The target is a polymerase nucleotidyl transferase domain-containing protein from Bacillales, or possibly one domain of it. The site is one face of a helix and the loop that follows.

Target sequence: MEPEHIDFFIFGSYLYSVNPNDVDLIVIYDSHIYNGTNIFYECFKLINLIEETLGLPVDVTYLSIDEEIETQFVKIVEAKSINDIFNIGINHCK

The starting binder, an antibody Fv: VH: QVQLVQSGAEVKKPGASVKVSCKASGYNITRRGMHWVRQAPGQGLEWMGYILPRTGYAKYNEKFKGKATMTSDTSASTAYMELSSLRSDDTAVYYCARFDVVDGALSYWGQGTTVTVSS VL: DIVMTQSPSTLSASVGDRVTITCKASQSVDIFLAWYQQKPGKAPKLLISDATNLQSGVPSRFSGSGSGTEFTLTISSLQPDDFATYFCQQVGYKPLTFGQGTKLEIK

Predicted complex (target, then binder):
């Protein structure tokens, strides 16, 4: 069984402002494993942990891999991988 | 070990304000949200909101917006909740509680602070 | 707001009985439900998190089950120390909401 893969990106004022009001987070998930409803529940604890750790409300956009390929949202909003920002290796919610 | 110690009981007249403190020990308060829960006499528990002490960001249950103000002093490892324009129906026990994301629950509770509002 | 409805409101039982308390959510909260015990004059104590996870130091006679909208707390063999009020709480959606409580009285 291949491991679940979920990618996390941050964009917006958290990256580029000295006083951000929130954290704009992108969650990219494999639609063969998750759907829009269960990805929300799957990542719930990680999102809350990010909120507590950074001290800011987290605003989340969920995209399937196919939706990201089609829209190129990560590139358009110049998002950065959370793993690169914080020098970590998160690729699952659990 | 984690411990939350709240300030003592308060008796207030209508129209006054009160500030309840919650001193945390055994962990760094900037790493967790601090929640406040109300229990009126003979009643159940009501979630009032939380503060994220790292930044001071607070989110309130809509019912308590304008009534409650949550703050923190990270150097004193203490969270505060101020209640303004007190009325008799603000009489209750007020608890601070730490939410543990791993558990998904309010895992540690202060002993409670009784606020009595009487004319 | 998600309404949490507990039943029964009051439950009388004898030492040794098996008791079950039910908590129903007005919409799905997945597994994000906690159970608390509160004795008179004391703060609530967390018993169970994530619907089924027994907290350290809580006797094994306590168990939780359910997901989505219906949840149960079970005490397999009631002890005198279990006289208390029990609350469920959903933590999936803000505002976090508690059930109204179930008072467990010993017959």
């Amino acid at each position: 069984m291949e491991p679940e893969h979920i990618d996390f990106f941050i964009f917006g004022s958290y990256l580029y402002s000295v006083n951000p009001n929130d954290v704009d987070l992108i969650v990219i998930y494999d639609s063969h494993i998750y759907n829009g409803t269960n990805i929300f529940y799957e990542c719930f604890k990680l999102i809350n942990l990010i909120e507590e750790t950074l001290g800011l409300p987290v605003d989340v956009t969920y995209l399937s891999i196919d939706e990201e390929i089609e829209t190129q949202f990560v590139k358009i909003v110049e998002a950065k991988s959370i793993n690169d920002i914080f020098n970590i290796g998160i690729n699952h919610c659990k | 070990q984690v411990q939350l110690v709240q300030s003592g009981a308060e008796v207030k007249k209508p129209g006054a304000s009160v500030k309840v403190s919650c001193k945390a020990s055994g962990y760094n308060i900037t790493r967790r949200g601090m929640h406040w829960v109300r229990q009126a006499p003979g009643q159940g528990l009501e979630w009032m909101g939380y503060i994220l002490p790292r930044t001071g960001y607070a989110k309130y249950n809509e019912k308590f917006k304008g009534k409650a103000t949550m703050t923190s002093d990270t150097s004193a490892s203490t969270a505060y909740m101020e209640l303004s324009s007190l009325r008799s129906d603000d009489t209750a026990v007020y608890y601070c509680a730490r939410f543990d994301v791993v558990d998904g629950a309010l895992s540690y509770w202060g002993q409670g602070t009784t606020v009595t509002v009487s004319s | 707001d998600i309404v949490m409805t507990q039943s029964p409101s009051t439950l009388s039982a004898s030492v040794g009985d098996r008791v079950t308390i039910t908590c129903k959510a007005s919409q799905s909260v997945d597994i994000f439900l906690a159970w608390y015990q509160q004795k008179p004059g004391k703060a609530p104590k967390l018993l169970i998190s994530d619907a089924t996870n027994l907290q350290s130091g809580v006797p094994s006679r306590f168990s939780g089950s359910g997901s989505g909208t219906e949840f149960t707390l079970t005490i397999s063999s009631l002890q005198p120390d279990d006289f208390a009020t029990y609350f469920c709480q959903q933590v999936g959606y803000k505002p976090l909401t508690f059930g109204q409580g179930t008072k467990l009285e010993i017959k």

The helix offers target F40, Y41, F44, K45, N48, L49 and E51 through L54, and the loop adds G55, L56 and P57. Binder residues are marked heavy or light and numbered sequentially along each chain. Every structure and binding effect here is computed, and none is measured. Each round alters the parent sequence, the best design so far.

In round 1, what does heavy L52→I do?

Prediction: The variant is a poorer predicted binder. This CDR-H2 leucine rests against target E51 and G55. Isoleucine branches closer to the backbone and may fit that surface less well, though the variant has no reliable structure to confirm it.

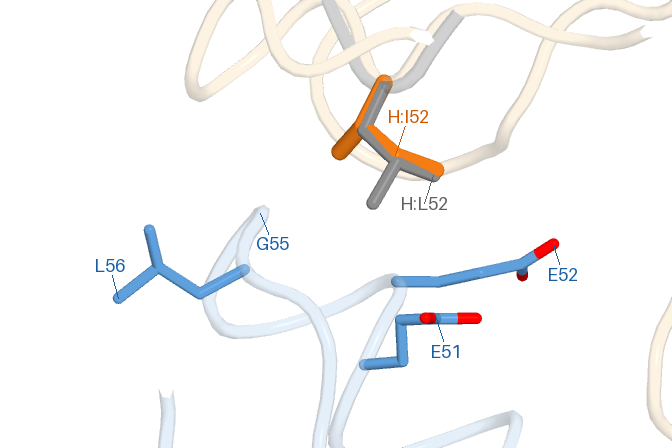
Heavy L52→I laid onto the parent pose near target E51, E52, G55 and L56, with the old side chain gray, the new one orange and the target blue. Here and below, any dashes link polar atoms that lie close in one sampled model; the discussion ignores those that don't recur across predictions.

What if heavy R54→S and light F32→Y come together in round 2?

Prediction: The pair is disfavored by the calculation. Heavy R54, in CDR-H2, hydrogen-bonds to the backbone of target T53, while light F32, in CDR-L1, nestles against target Y41, F44 and K45. Serine has less reach and tyrosine adds a hydroxyl, but the new contacts are uncertain, and neither mutation can be blamed alone.

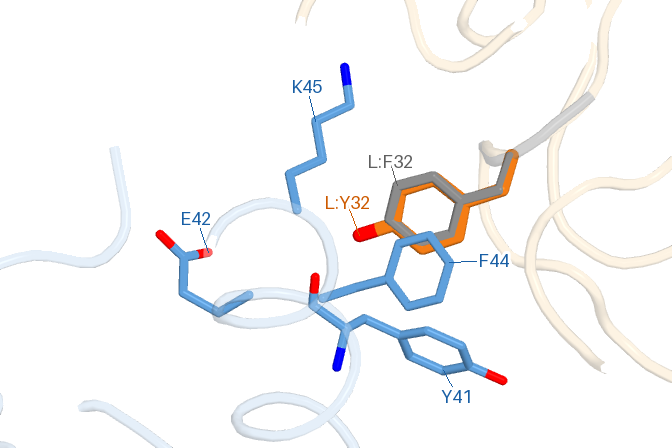
Light F32→Y overlaid on the parent pose beside target Y41, E42, F44 and K45.

How does light D50→N fare in round 3?

Prediction: It is predicted to destabilize the complex. This CDR-L2 aspartate forms a salt bridge with target K45. Asparagine's placement is unresolved, but it is similar in size and neutral, so the missing charge is the likely cause.

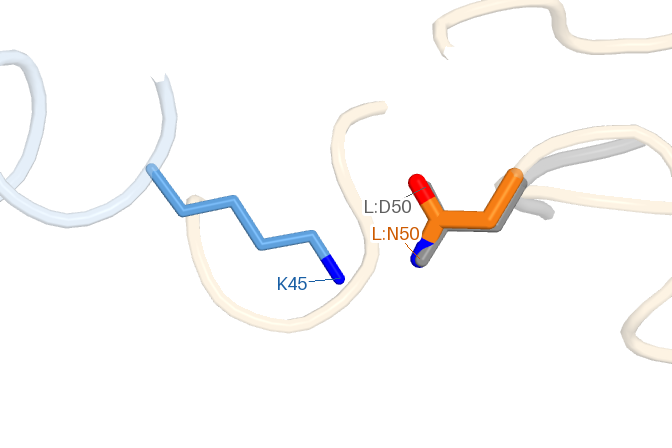
Light D50→N beside target K45.

What follows from heavy R54→G in round 4?

Prediction: The variant is less likely to bind, by the model. Glycine has no side chain to offer the backbone of target T53, and it may loosen CDR-H2. Both explanations are inferences, as no dependable pose emerges.

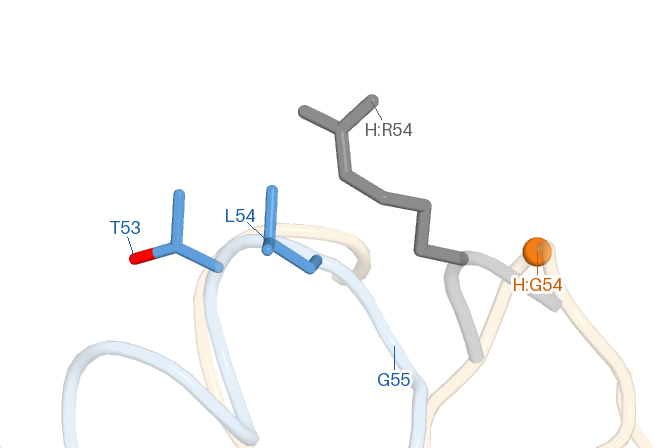
Heavy R54→G placed on the parent pose near target T53, L54 and G55.

Where does heavy Y57→S lead in round 5?

Prediction: This mutation is predicted to diminish binding. The CDR-H2 tyrosine lies against target P57, and aromatic rings often pair well with proline. Serine is probably too small to cover that surface, although its position is uncertain.

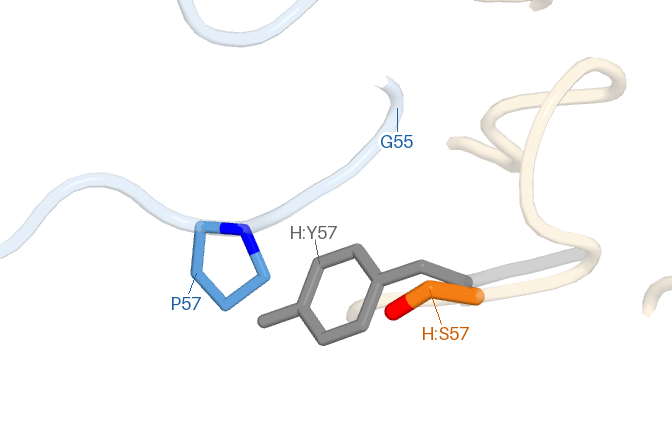
Heavy Y57→S superimposed on the parent pose by target G55 and P57.

And heavy Y57→L, in round 6?

Prediction: The calculation disfavors leucine too, without settling on a structure. Hydrophobicity alone seems insufficient beside target P57, where tyrosine's reach or flat face may matter. The starting design remains the parent sequence.

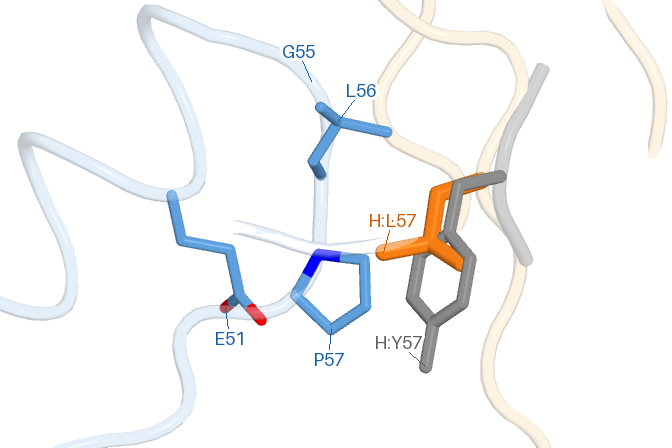
Heavy Y57→L laid onto the parent pose near target E51, G55, L56 and P57.

What does heavy R32→H, in CDR-H1, bring in round 7?

Prediction: It gives a better predicted binder and enters the parent sequence. Arginine and histidine both only graze target E52, so the contacts do not explain the gain.

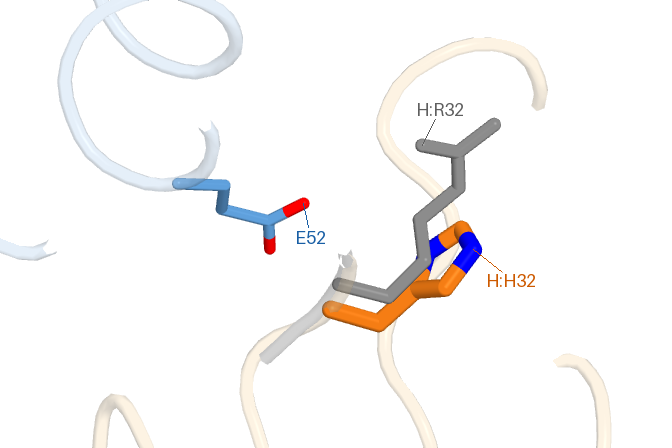
Heavy R32→H beside target E52.

In round 8, how does the complex respond to heavy F99→N?

Prediction: The variant is far less likely to bind, by the model, and cannot be placed reliably. This CDR-H3 phenylalanine only brushes target E52, which hardly accounts for so large a loss. Its ring may instead support the shape of the binder's own loops.

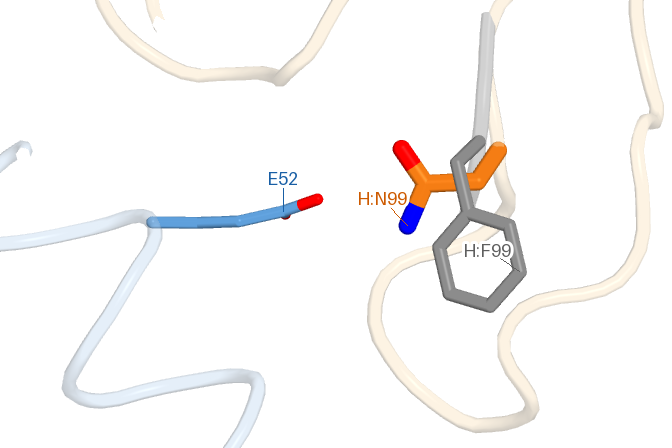
Heavy F99→N overlaid on the parent pose near target E52.

What about light F32→W in round 9?

Prediction: It is strongly disfavored by the calculation. Phenylalanine fits among target Y41, F44 and K45, where two rings and the carbon chain of lysine suit a nonpolar partner. Tryptophan may be too bulky there, though no trustworthy pose is available to show a clash.

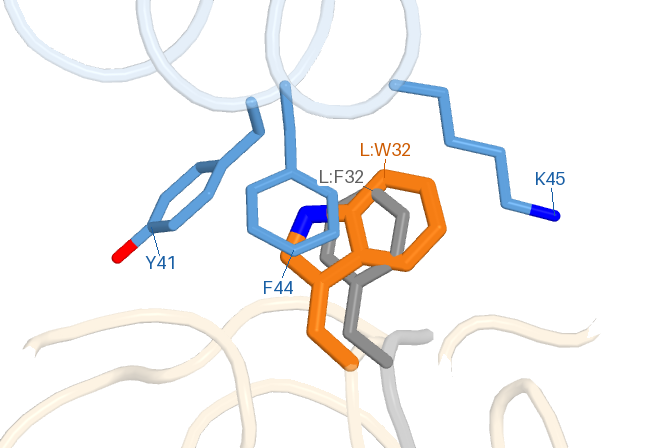
Light F32→W with target Y41, F44 and K45.

How does heavy Y57→H compare with the parent sequence in round 10?

Prediction: It makes a much poorer predicted binder, with uncertain contacts. Histidine keeps a ring, but a smaller, more polar one, which presumably covers target P57 less well than tyrosine.

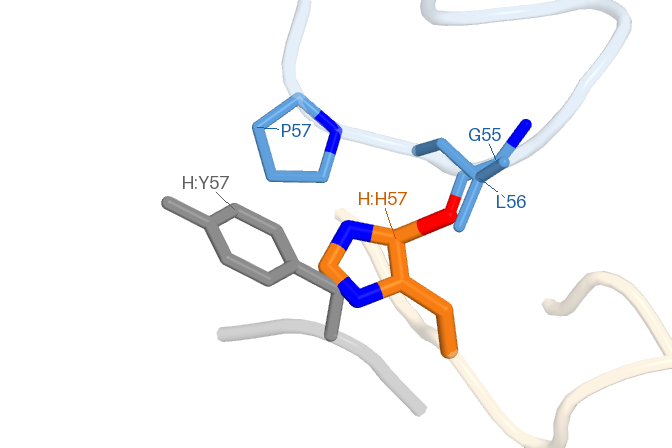
Heavy Y57→H near target G55, L56 and P57.

With heavy H32 now present, what does heavy L52→I do in round 11?

Prediction: It is predicted to diminish binding sharply, and again the structure is unresolved. Losses on two backgrounds suggest that leucine's particular shape matters against target E51 and G55.

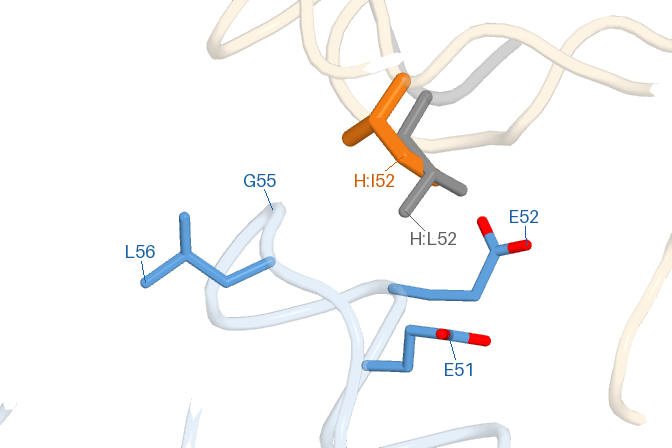
Heavy L52→I with target E51, E52, G55 and L56.

What comes of combining light D30→A and light K94→E in round 12?

Prediction: Together they are predicted to destabilize the complex severely. Light D30, in CDR-L1, leans on target Y41, and light K94, in CDR-L3, just reaches target N48. Trimming the first could cost packing, and reversing the second's charge could disturb its surroundings. The new contacts are unknown, as is each mutation's share.

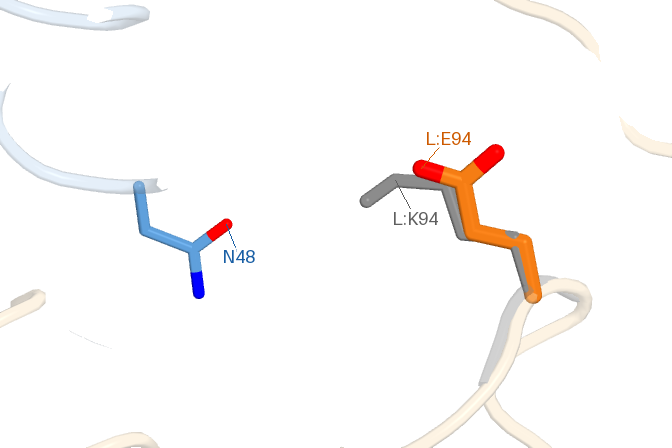
Light K94→E placed on the parent pose near target N48.

What is the effect of light T52→S in round 13?

Prediction: The calculation is essentially indifferent, and the parent sequence keeps threonine. Neither residue makes lasting contact with the target from this CDR-L2 position, which fits the small consequence of removing a methyl group.

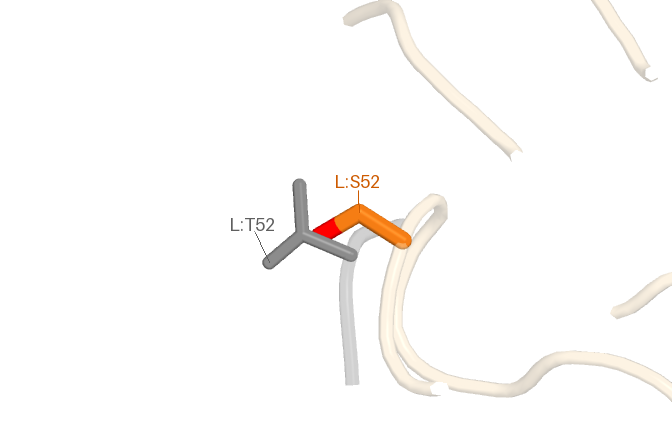
Light T52→S, with no target residue close enough to draw.

How does heavy G104→S, in CDR-H3, play out in round 14?

Prediction: It is predicted to boost binding and is carried forward. Glycine makes glancing contact with target K45, while serine lightly meets both K45 and F44. It may fill a little space or restrain the loop, but such faint contacts leave the cause open.

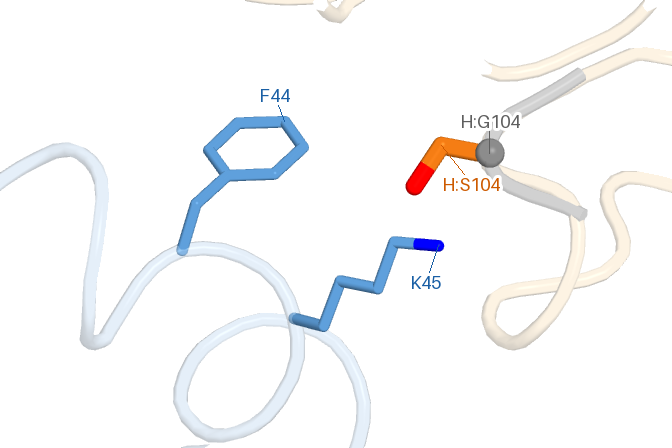
Heavy G104→S beside target F44 and K45.

In round 15, what happens with heavy T55→H plus heavy Y57→W?

Prediction: The result is a far poorer predicted binder. Heavy T55 sits against target G55 and hydrogen-bonds to its backbone, while heavy Y57 covers target P57. Two larger side chains may crowd CDR-H2 against the target loop, but the geometry is uncertain and their effects cannot be separated.

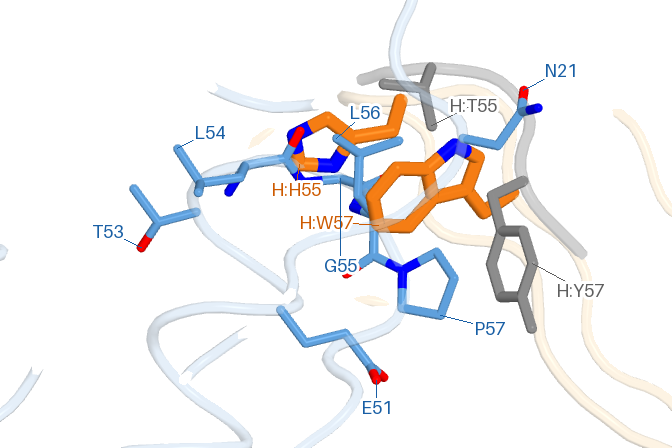
Heavy T55→H and Y57→W laid onto the parent pose near target N21, E51 and T53 through P57.

What should we expect from heavy V102→E in round 16?

Prediction: Predicted binding is about the same, so valine stays. Both residues hydrogen-bond to target K45 through the CDR-H3 backbone, which probably explains the tolerance. Glutamate gains no salt bridge with that lysine.

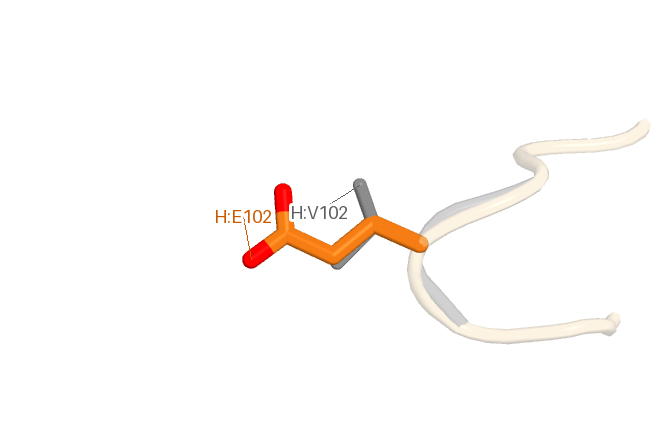
A close-up of heavy V102→E, with no target residue drawn.

Where do heavy G33→K and heavy Y57→R take the design in round 17?

Prediction: It is about as likely to bind as before, by the model, and neither mutation is kept. In CDR-H1, heavy K33 retains glycine's backbone hydrogen bond to target E52. It adds a hydrogen bond to target N48, a salt bridge with E51, and packing against E51 and E52. Heavy R57 still covers target P57, and also contacts target N21, hydrogen-bonding to it and to the backbone of P20.

The neighbors shift as well. Heavy L52 trades target E51 for P57, heavy R54 trades packing on target L54 for G55, and heavy T55 picks up target L56. Heavy Y50 loses its hydrogen bond to target E51. Gains and losses may cancel, so added contacts need not improve predicted binding.

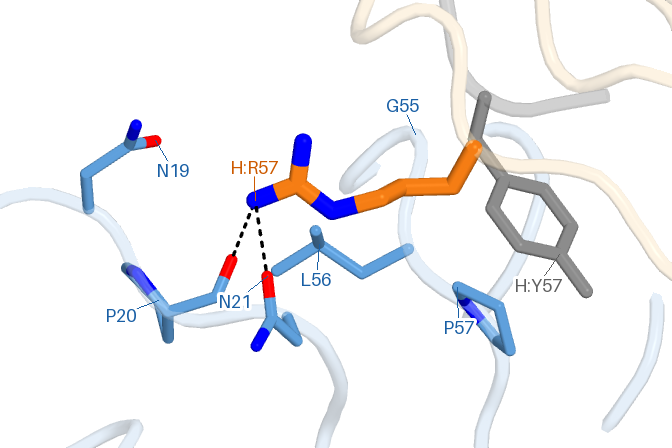
Heavy Y57→R near target N19, P20, N21, G55, L56 and P57.

What do heavy F99→Y and light G92→V do in round 18?

Prediction: The pair is predicted to stabilize the complex, and both are kept. Where phenylalanine only skims target E52, heavy Y99 retains a ring and hydrogen-bonds to target N48. In CDR-L3, glycine scarcely meets target F40 and F44, whereas light V92 packs against F40, Y41 and F44, a nonpolar side chain on an aromatic patch. Light S28 loses a hydrogen bond to target Y41. Either mutation, or both, could supply the gain.

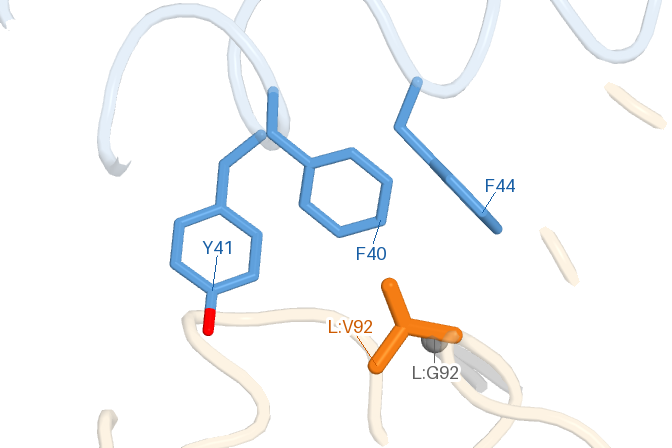
Light G92→V with target F40, Y41 and F44.

The best design of the series carries heavy R32→H, heavy F99→Y, heavy G104→S and light G92→V. It is a far better predicted binder than the start, with a confidently modelled interface.

Its sequence: VH: QVQLVQSGAEVKKPGASVKVSCKASGYNITRHGMHWVRQAPGQGLEWMGYILPRTGYAKYNEKFKGKATMTSDTSASTAYMELSSLRSDDTAVYYCARYDVVDSALSYWGQGTTVTVSS VL: DIVMTQSPSTLSASVGDRVTITCKASQSVDIFLAWYQQKPGKAPKLLISDATNLQSGVPSRFSGSGSGTEFTLTISSLQPDDFATYFCQQVVYKPLTFGQGTKLEIK

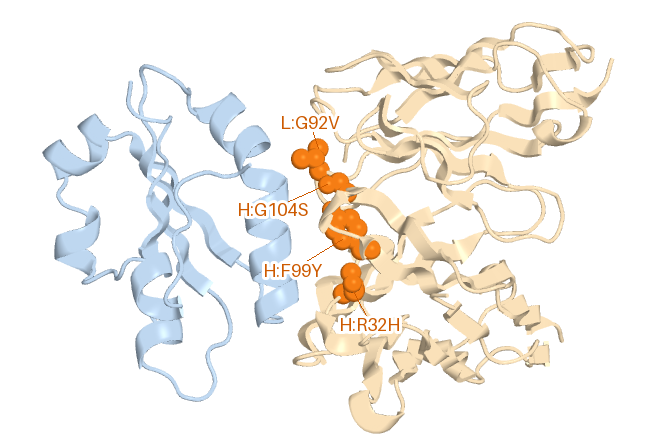
The whole final complex, with the target pale blue, the binder pale orange and the side chains that differ from the start as orange spheres.

So what does this target want from a binder? At the aromatic patch of target F40, Y41 and F44, the predictions favor close nonpolar packing from light F32, V92 and Y93, with light D30 alongside. For target K45, they favor a negative charge at light 50, joined in the final model by hydrogen bonds from heavy S104 and the backbone of heavy V102.

Along the helix, the favored design lays the nonpolar heavy V101 across target K45, N48, L49 and E52. Heavy Y99, heavy Y50 and the backbone of heavy G33 hydrogen-bond to target N48, E51 and E52, respectively, and histidine is preferred to arginine at heavy 32. Toward the target loop, the predictions favor leucine at heavy 52, heavy R54 and T55 as partners for the target backbone, and tyrosine at heavy 57 against target P57.

They argue against isoleucine at heavy 52, glycine at heavy 54, serine, leucine or histidine at heavy 57, and asparagine in place of the ring at heavy 99. On the light chain, they disfavor enlarging F32 to tryptophan or neutralizing D50.